Designing a nanobody against a DUF3224 domain-containing protein

A tryptophan sits on a strand of our target, a DUF3224 domain-containing protein, offering a broad ring in a site rich in tyrosines. What should a nanobody put against such a surface? Every structure and binding change here is computed, and none is confirmed by measurement.

The target sequence: MKATAQRIYKSWKEDAYDELDGAPKLTQSRVRNTFVGDIEGESWEEYLMMYRSDDSCSFIGLERIIGKLGERSGSFVVQGIGTYENGMAHASLTIIPGSGTGDLIGIRGQGEYVAPKGQYSTVTLDYEFN

The starting nanobody: QVQLVESGGGVVQPGRSLRLSCAASGSTSGIVLMGWYRQAPGKQRELVASIFTGDGTTNYADSVKGRFTISRDNSKNTMYLQMNSLKPEDTAVYYCYAVAIYAPSWYEPSSDDYWGQGTQVTVSS

Co-folded model of the target and the binder:
Amino acid sequence: MKATAQRIYKSWKEDAYDELDGAPKLTQSRVRNTFVGDIEGESWEEYLMMYRSDDSCSFIGLERIIGKLGERSGSFVVQGIGTYENGMAHASLTIIPGSGTGDLIGIRGQGEYVAPKGQYSTVTLDYEFN
Amino acid sequence: QVQLVESGGGVVQPGRSLRLSCAASGSTSGIVLMGWYRQAPGKQRELVASIFTGDGTTNYADSVKGRFTISRDNSKNTMYLQMNSLKPEDTAVYYCYAVAIYAPSWYEPSSDDYWGQGTQVTVSS
Repeated sequence: MKATAQRIYKSWKEDAYDELDGAPKLTQSRVRNTFVGDIEGESWEEYLMMYRSDDSCSFIGLERIIGKLGERSGSFVVQGIGTYENGMAHASLTIIPGSGTGDLIGIRGQGEYVAPKGQYSTVTLDYEFN
Repeated sequence: QVQLVESGGGVVQPGRSLRLSCAASGSTSGIVLMGWYRQAPGKQRELVASIFTGDGTTNYADSVKGRFTISRDNSKNTMYLQMNSLKPEDTAVYYCYAVAIYAPSWYEPSSDDYWGQGTQVTVSS
């Protein structure tokens, strides 16, 4: 099954937790979002970021999505790994097995997102159920 | 700051049409999504239709699919909702809605929601 949705930032808080003089800084970002499209609902992200510069970073984290996926209601967690370069974020997503609740029990799959600076993310998932 | 002004509401008989308009003004360059919500008496506010400014992707509530059409004009500052085949269940206050994003850098963008004052649509015989 395939889903496409747009993810819109609602709040974003980011705090450095490791700053070593002369080294790329490490931060933790906490982001709340809404989804519109084949995913309808809200999400919470916890990401760890490493900045090579203000315009270049690598990141990894988890996102819990709560709402509807297609006609199924519940929640699930995706793992993301990605980079921001040249005004564009790209991430590979994995739906974590065992994270589904409600009508989403047994969900698994993978996906990606792309997010231009200053815009919403376009999220695509390819998913199935046990 | 973004201001949204709706127009086009009114009283109509079932089966007829209305066209709602929403004009956006102020700092509009950051708007990424526009749409319509409605709230009937005693009900929660619900999404009716939305349109993304980037690629023009539209989304509709199941209850209005095939009857309502959301669009934007060439200026991108005015949005419309064409409401055909109106039913008594469509009776509600309709609100224009917009989301604007400000992101001078990648980290810590801000997002602001804007609402119009609402326009009444009443469908009754």

Numbering runs sequentially along each chain, without an antibody scheme. Each step mutates the parent sequence, meaning the best binder so far.

In the binder's CDR3, Tyr107 rests on target Tyr51, Glu108 grazes target Trp12, and Pro109 lies against target Tyr9 and Trp12. Is the Y107G, E108D, P109M variant a stronger or weaker binder? Stronger, by prediction, and all three mutations carry forward. Gly107 and Met109 make backbone hydrogen bonds to target Trp12, Met109 keeps proline's packing partners, and Asp108 has no steady contact. Binder Ser111 gains a backbone bond with target Lys10. Perhaps the loop now follows the strand better, since methionine supplies the backbone NH that proline lacks.

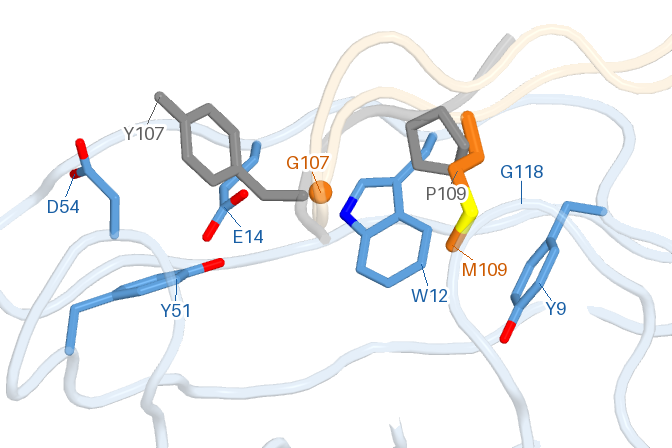
Y107G and P109M beside target Tyr9, Trp12 and Tyr51, with old side chains gray, new ones orange and target residues blue. These views use one predicted model apiece and draw its polar contacts as dashes; the text counts only contacts that most of the models share.

Binder Ser105 brushes target Lys117, while binder Ser111 hydrogen-bonds to target Tyr9 and Lys10. Do S105L and S111G make a better, worse or equivalent binder? A far worse one is predicted, with no reliable bound structure. Losing the hydroxyl of Ser111 may loosen the loop from the strand.

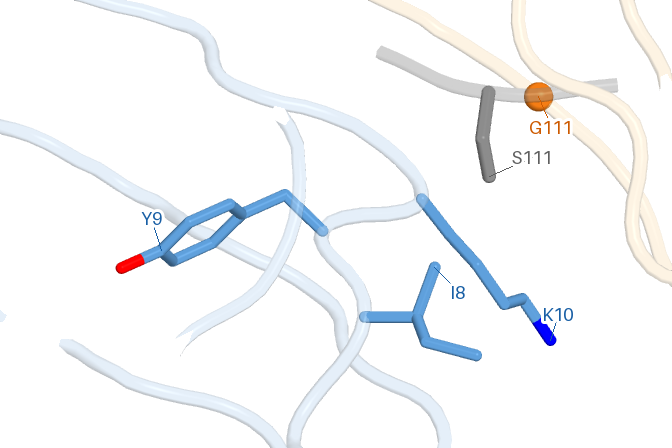
S111G beside target Ile8, Tyr9 and Lys10.

Val32 in CDR1 leans on target Tyr120, which Asp55 in CDR2 just reaches. Phe52, also in CDR2, covers target Gln6, Ile8, Val36 and Tyr120. With V32R, F52W and D55K, would the complex be more or less stable? Much less stable, the prediction says, and its geometry is uncertain. The larger ring or the added positive charges may fit poorly.

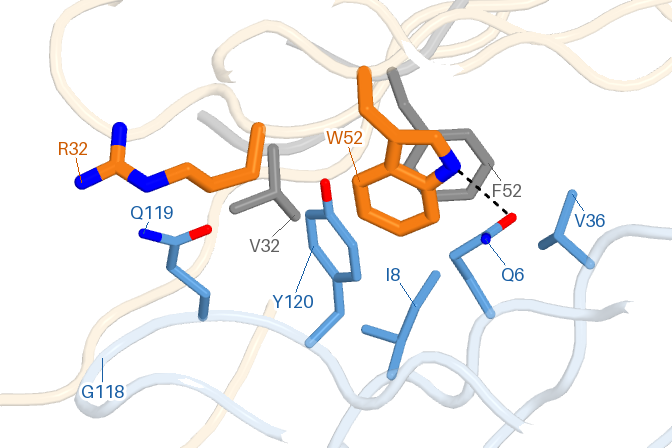
F52W and V32R near target Ile8, Val36 and Tyr120.

Binder Pro104 grazes target Lys117, and binder Gly107 and Met109 hold target Trp12. Is the P104K, G107Y, M109I variant stronger or weaker than the parent sequence? Weaker, as modelled. Lys104 finds no steady partner, while Tyr107 keeps its backbone bond and meets target Trp12, Glu14 and Tyr51. Ile109 touches target Tyr9 and Gly118 but lets go of Trp12, a loss that may outweigh the added packing.

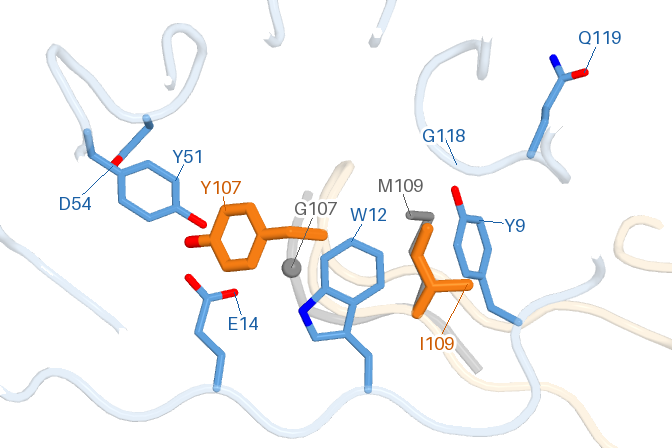
M109I and G107Y among target Tyr9, Trp12, Glu14 and Tyr51.

Binder Leu33, in CDR1, shares target Ile8 with binder Phe52, and binder Ser111 bonds to the target strand. How would you rate L33Y, F52G and S111D: better, worse or equivalent? Far worse in the computation, which cannot place the binder reliably. Plausibly glycine leaves a hollow, and aspartate cannot donate serine's side-chain hydrogen bond.

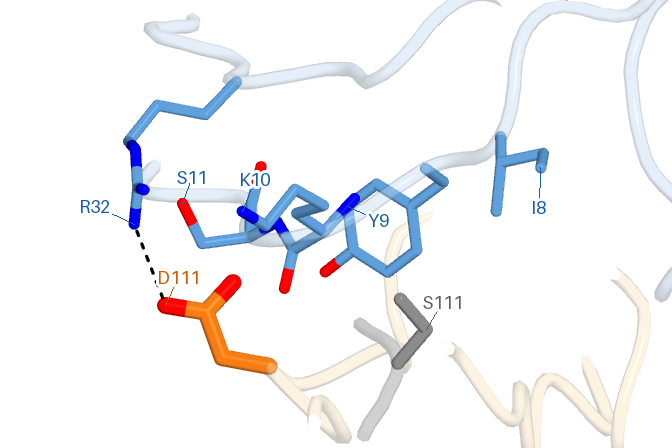
S111D near target Tyr9, Lys10 and Ser11.

Binder Val32 and Phe52 both touch target Tyr120, and binder Met109 spans target Tyr9 and Trp12. Would V32K, F52Y and M109L make the complex more or less stable? Much less stable is the expectation, with no trustworthy arrangement to inspect. Two mutations look conservative, but added polarity or branching could disturb close packing.

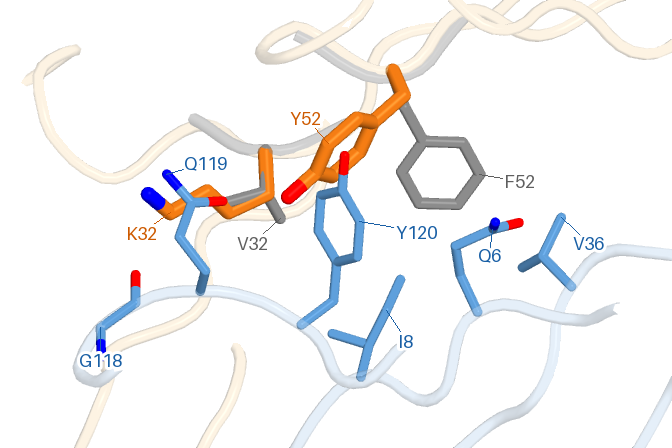
F52Y and V32K, laid onto the earlier design's pose, near target Ile8, Val36 and Tyr120.

Trp106 in CDR3 nestles among target Trp12, Tyr51, Tyr84 and Ala89, while binder Phe52 covers the patch around target Ile8. Is the F52L, W106M variant stronger or weaker? Far weaker, by prediction, without a dependable binding mode. Both replacements are hydrophobic, which suggests that ring size and shape matter at one or both positions.

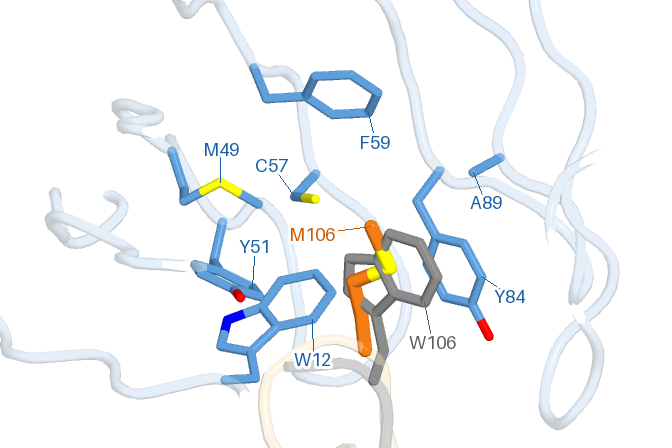
W106M among target Trp12, Tyr51, Tyr84 and Ala89.

In CDR3, Ile101 lies against target Gly118 and Gln119, Ser105 skims target Lys117, and Gly107 bonds to target Trp12. Do I101A, S105E and G107P give a better, worse or equivalent binder? Far worse, as computed, and no clear complex emerges. Proline may restrict the loop's turn, and alanine offers less packing surface.

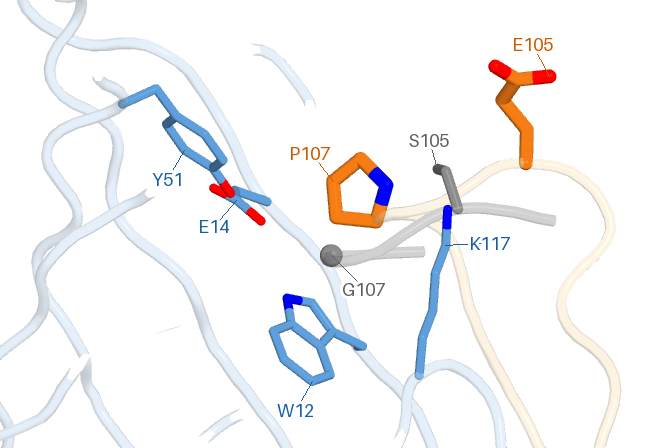
G107P and S105E near target Trp12, Tyr51 and Lys117.

Gly54 in CDR2 lightly touches target Tyr120, and binder Trp106 occupies the aromatic pocket beside target Trp12. If G54S and W106S go in, is the complex more or less stable? Much less stable, we predict, with the binder's placement unresolved. The likelier cause is that serine cannot fill the tryptophan's space.

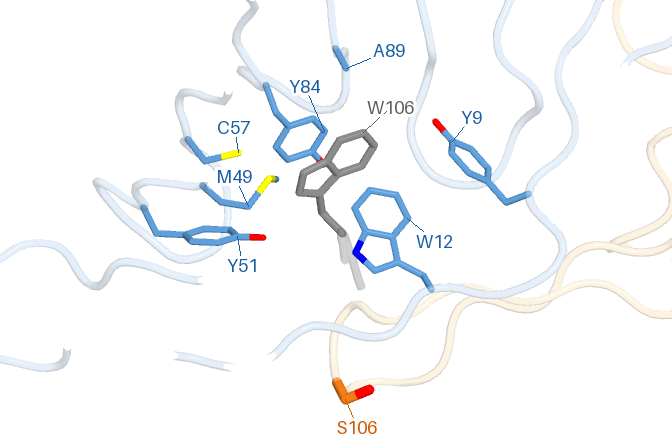
W106S, laid onto the earlier design's pose, among target Trp12, Tyr51 and Tyr84.

Take binder Pro104, just touching target Lys117, and binder Met109, bonded to the backbone of target Trp12. Is the P104S, M109P variant stronger or weaker? Predicted binding is far weaker, with no convincing structure. Proline cannot donate a backbone hydrogen bond, but the starting design accommodates it at 109, so the surrounding loop probably matters too.

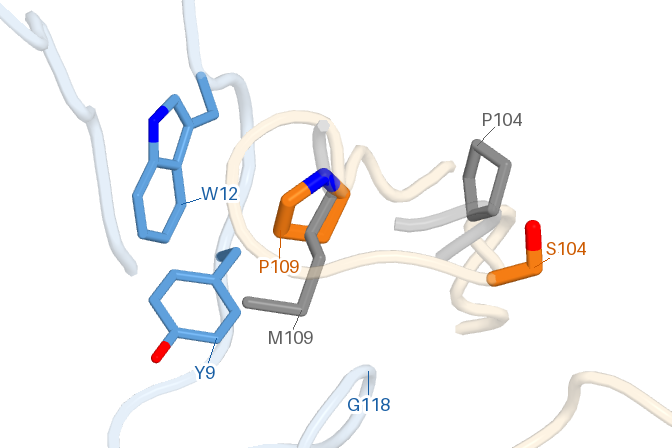
M109P and P104S near target Tyr9, Trp12 and Gly118.

Binder Val32 meets target Tyr120, binder Ile101 meets target Gly118 and Gln119, and binder Met109 holds target Tyr9 and Trp12. Is V32L with I101M and M109N better, worse or equivalent? Worse, in the model. Leu32 adds target Gln119, Met101 trades that residue for target Tyr9, and binder Leu33 leaves target Ile8. Asn109 still touches both rings but loses the backbone bond, which may contribute.

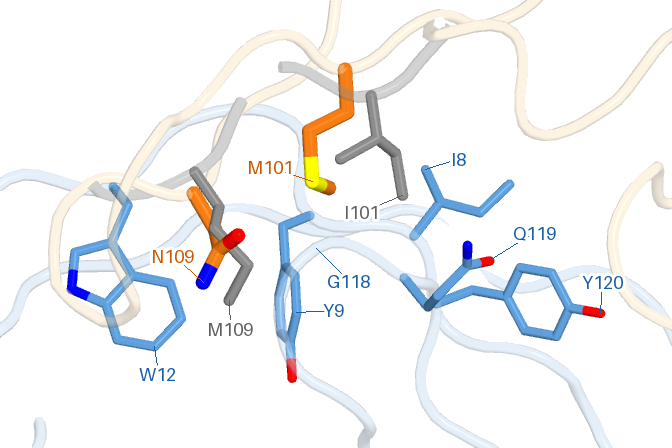
M109N and I101M beside target Tyr9, Trp12 and Gly118.

Binder Asp55 skims target Tyr120, while binder Gly107 and Ser111 bond along the strand carrying target Lys10 and Trp12. Would D55N, G107N and S111A leave the complex more or less stable? Much less stable, by computation, with no credible docking. Serine's hydroxyl or glycine's flexibility may be what is missed.

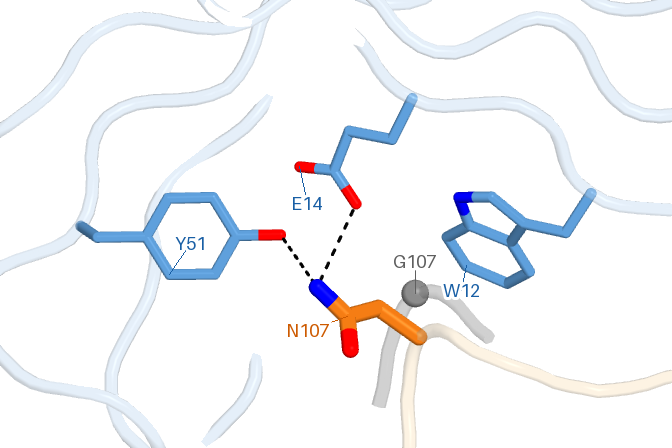
G107N near target Trp12, Glu14 and Tyr51.

Binder Pro104 brushes target Lys117, binder Met109 covers target Tyr9 and Trp12, and binder Ser110 grazes target Tyr9 through Ser11. Is the P104S, M109A, S110T variant stronger or weaker? Weaker, as predicted. Ser104 and Thr110 make only glancing contacts. Ala109 keeps target Tyr9 but loses Trp12, and binder Ser111 loses its backbone bond with target Lys10. Alanine seems too short to keep this stretch seated.

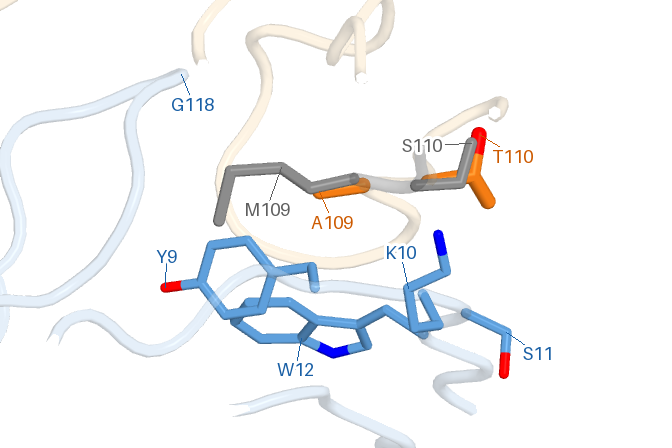
M109A and S110T along target Tyr9, Lys10, Ser11 and Trp12.

Binder Val32 rests on target Tyr120, binder Gly54 grazes it, and Thr57 in CDR2 just reaches target Gln6. Do V32L, G54S and T57I make a better, worse or equivalent binder? Better, by prediction, and this becomes the parent sequence. Leu32 spans target Ile8, Gln119 and Tyr120, taking over Ile8 from binder Leu33. Ser54 hydrogen-bonds to target Gln119, while Ile57 stays peripheral. Fuller coverage of this target loop may explain the gain. V32L and G54S each appear in an earlier losing variant, so their companions evidently matter.

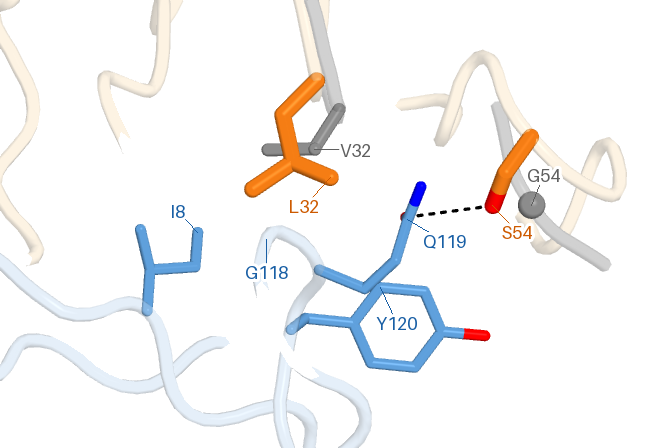
V32L and G54S beside target Ile8, Gln119 and Tyr120.

Neither Gly30 in CDR1 nor Tyr102 in CDR3 touches the target steadily. With G30N and Y102K, would the complex be more or less stable? More stable, as modelled, and both are kept. Neither new residue makes a lasting contact, so direct interactions do not explain it. Elsewhere, binder Pro104 gains a backbone bond with target Gly118, and binder Trp106 reaches target Met49 and hydrogen-bonds to target Tyr51, though some packing on target Gln119 and Tyr120 is lost. The loops may settle differently.

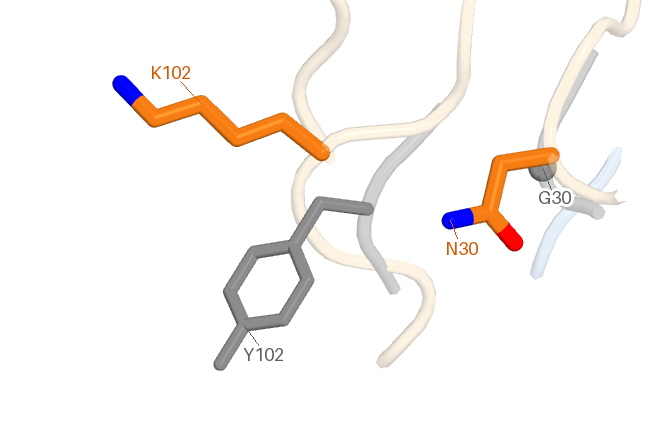
G30N and Y102K, with no target residue close enough to be drawn.

This is the best design, carrying G30N, V32L, G54S, T57I, Y102K, Y107G, E108D and P109M. It is predicted to bind far better than the start, through a confidently modelled interface.

Its sequence: QVQLVESGGGVVQPGRSLRLSCAASGSTSNILLMGWYRQAPGKQRELVASIFTSDGITNYADSVKGRFTISRDNSKNTMYLQMNSLKPEDTAVYYCYAVAIKAPSWGDMSSDDYWGQGTQVTVSS

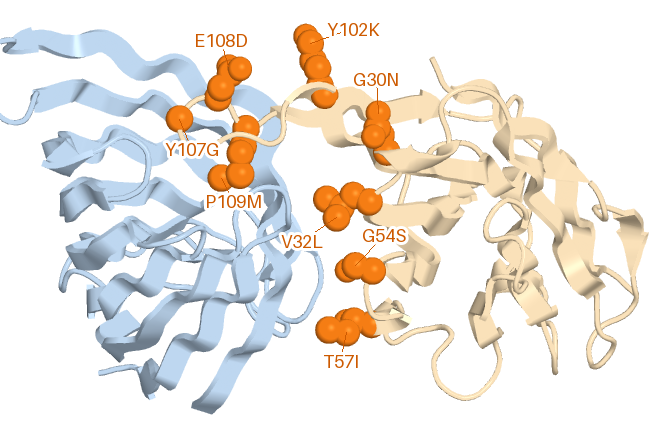
The whole final complex, with the target pale blue, the binder pale orange and side chains that differ from the start as orange spheres.

So what does this target want? The predictions favor two aromatic anchors on the binder: Trp106 in the pocket lined by target Trp12, Met49, Tyr51, Phe59 and Tyr84, and Phe52 over target Gln6, Ile8, Val36 and Tyr120. They favor a CDR3 that follows the strand, with flexible Gly107, long, unbranched Met109 against target Tyr9 and Trp12, Ser111 hydrogen-bonding to target Tyr9 and Lys10, and the unmutated Asp113 forming a salt bridge with that lysine. A hydrophobic leucine suits binder position 32, beside target Ile8.

They disfavor variants that replace either anchor, Gly107, Met109 or Ser111, or that put a positive charge at binder position 32. Because every step changes several residues together, each of these preferences remains an inference.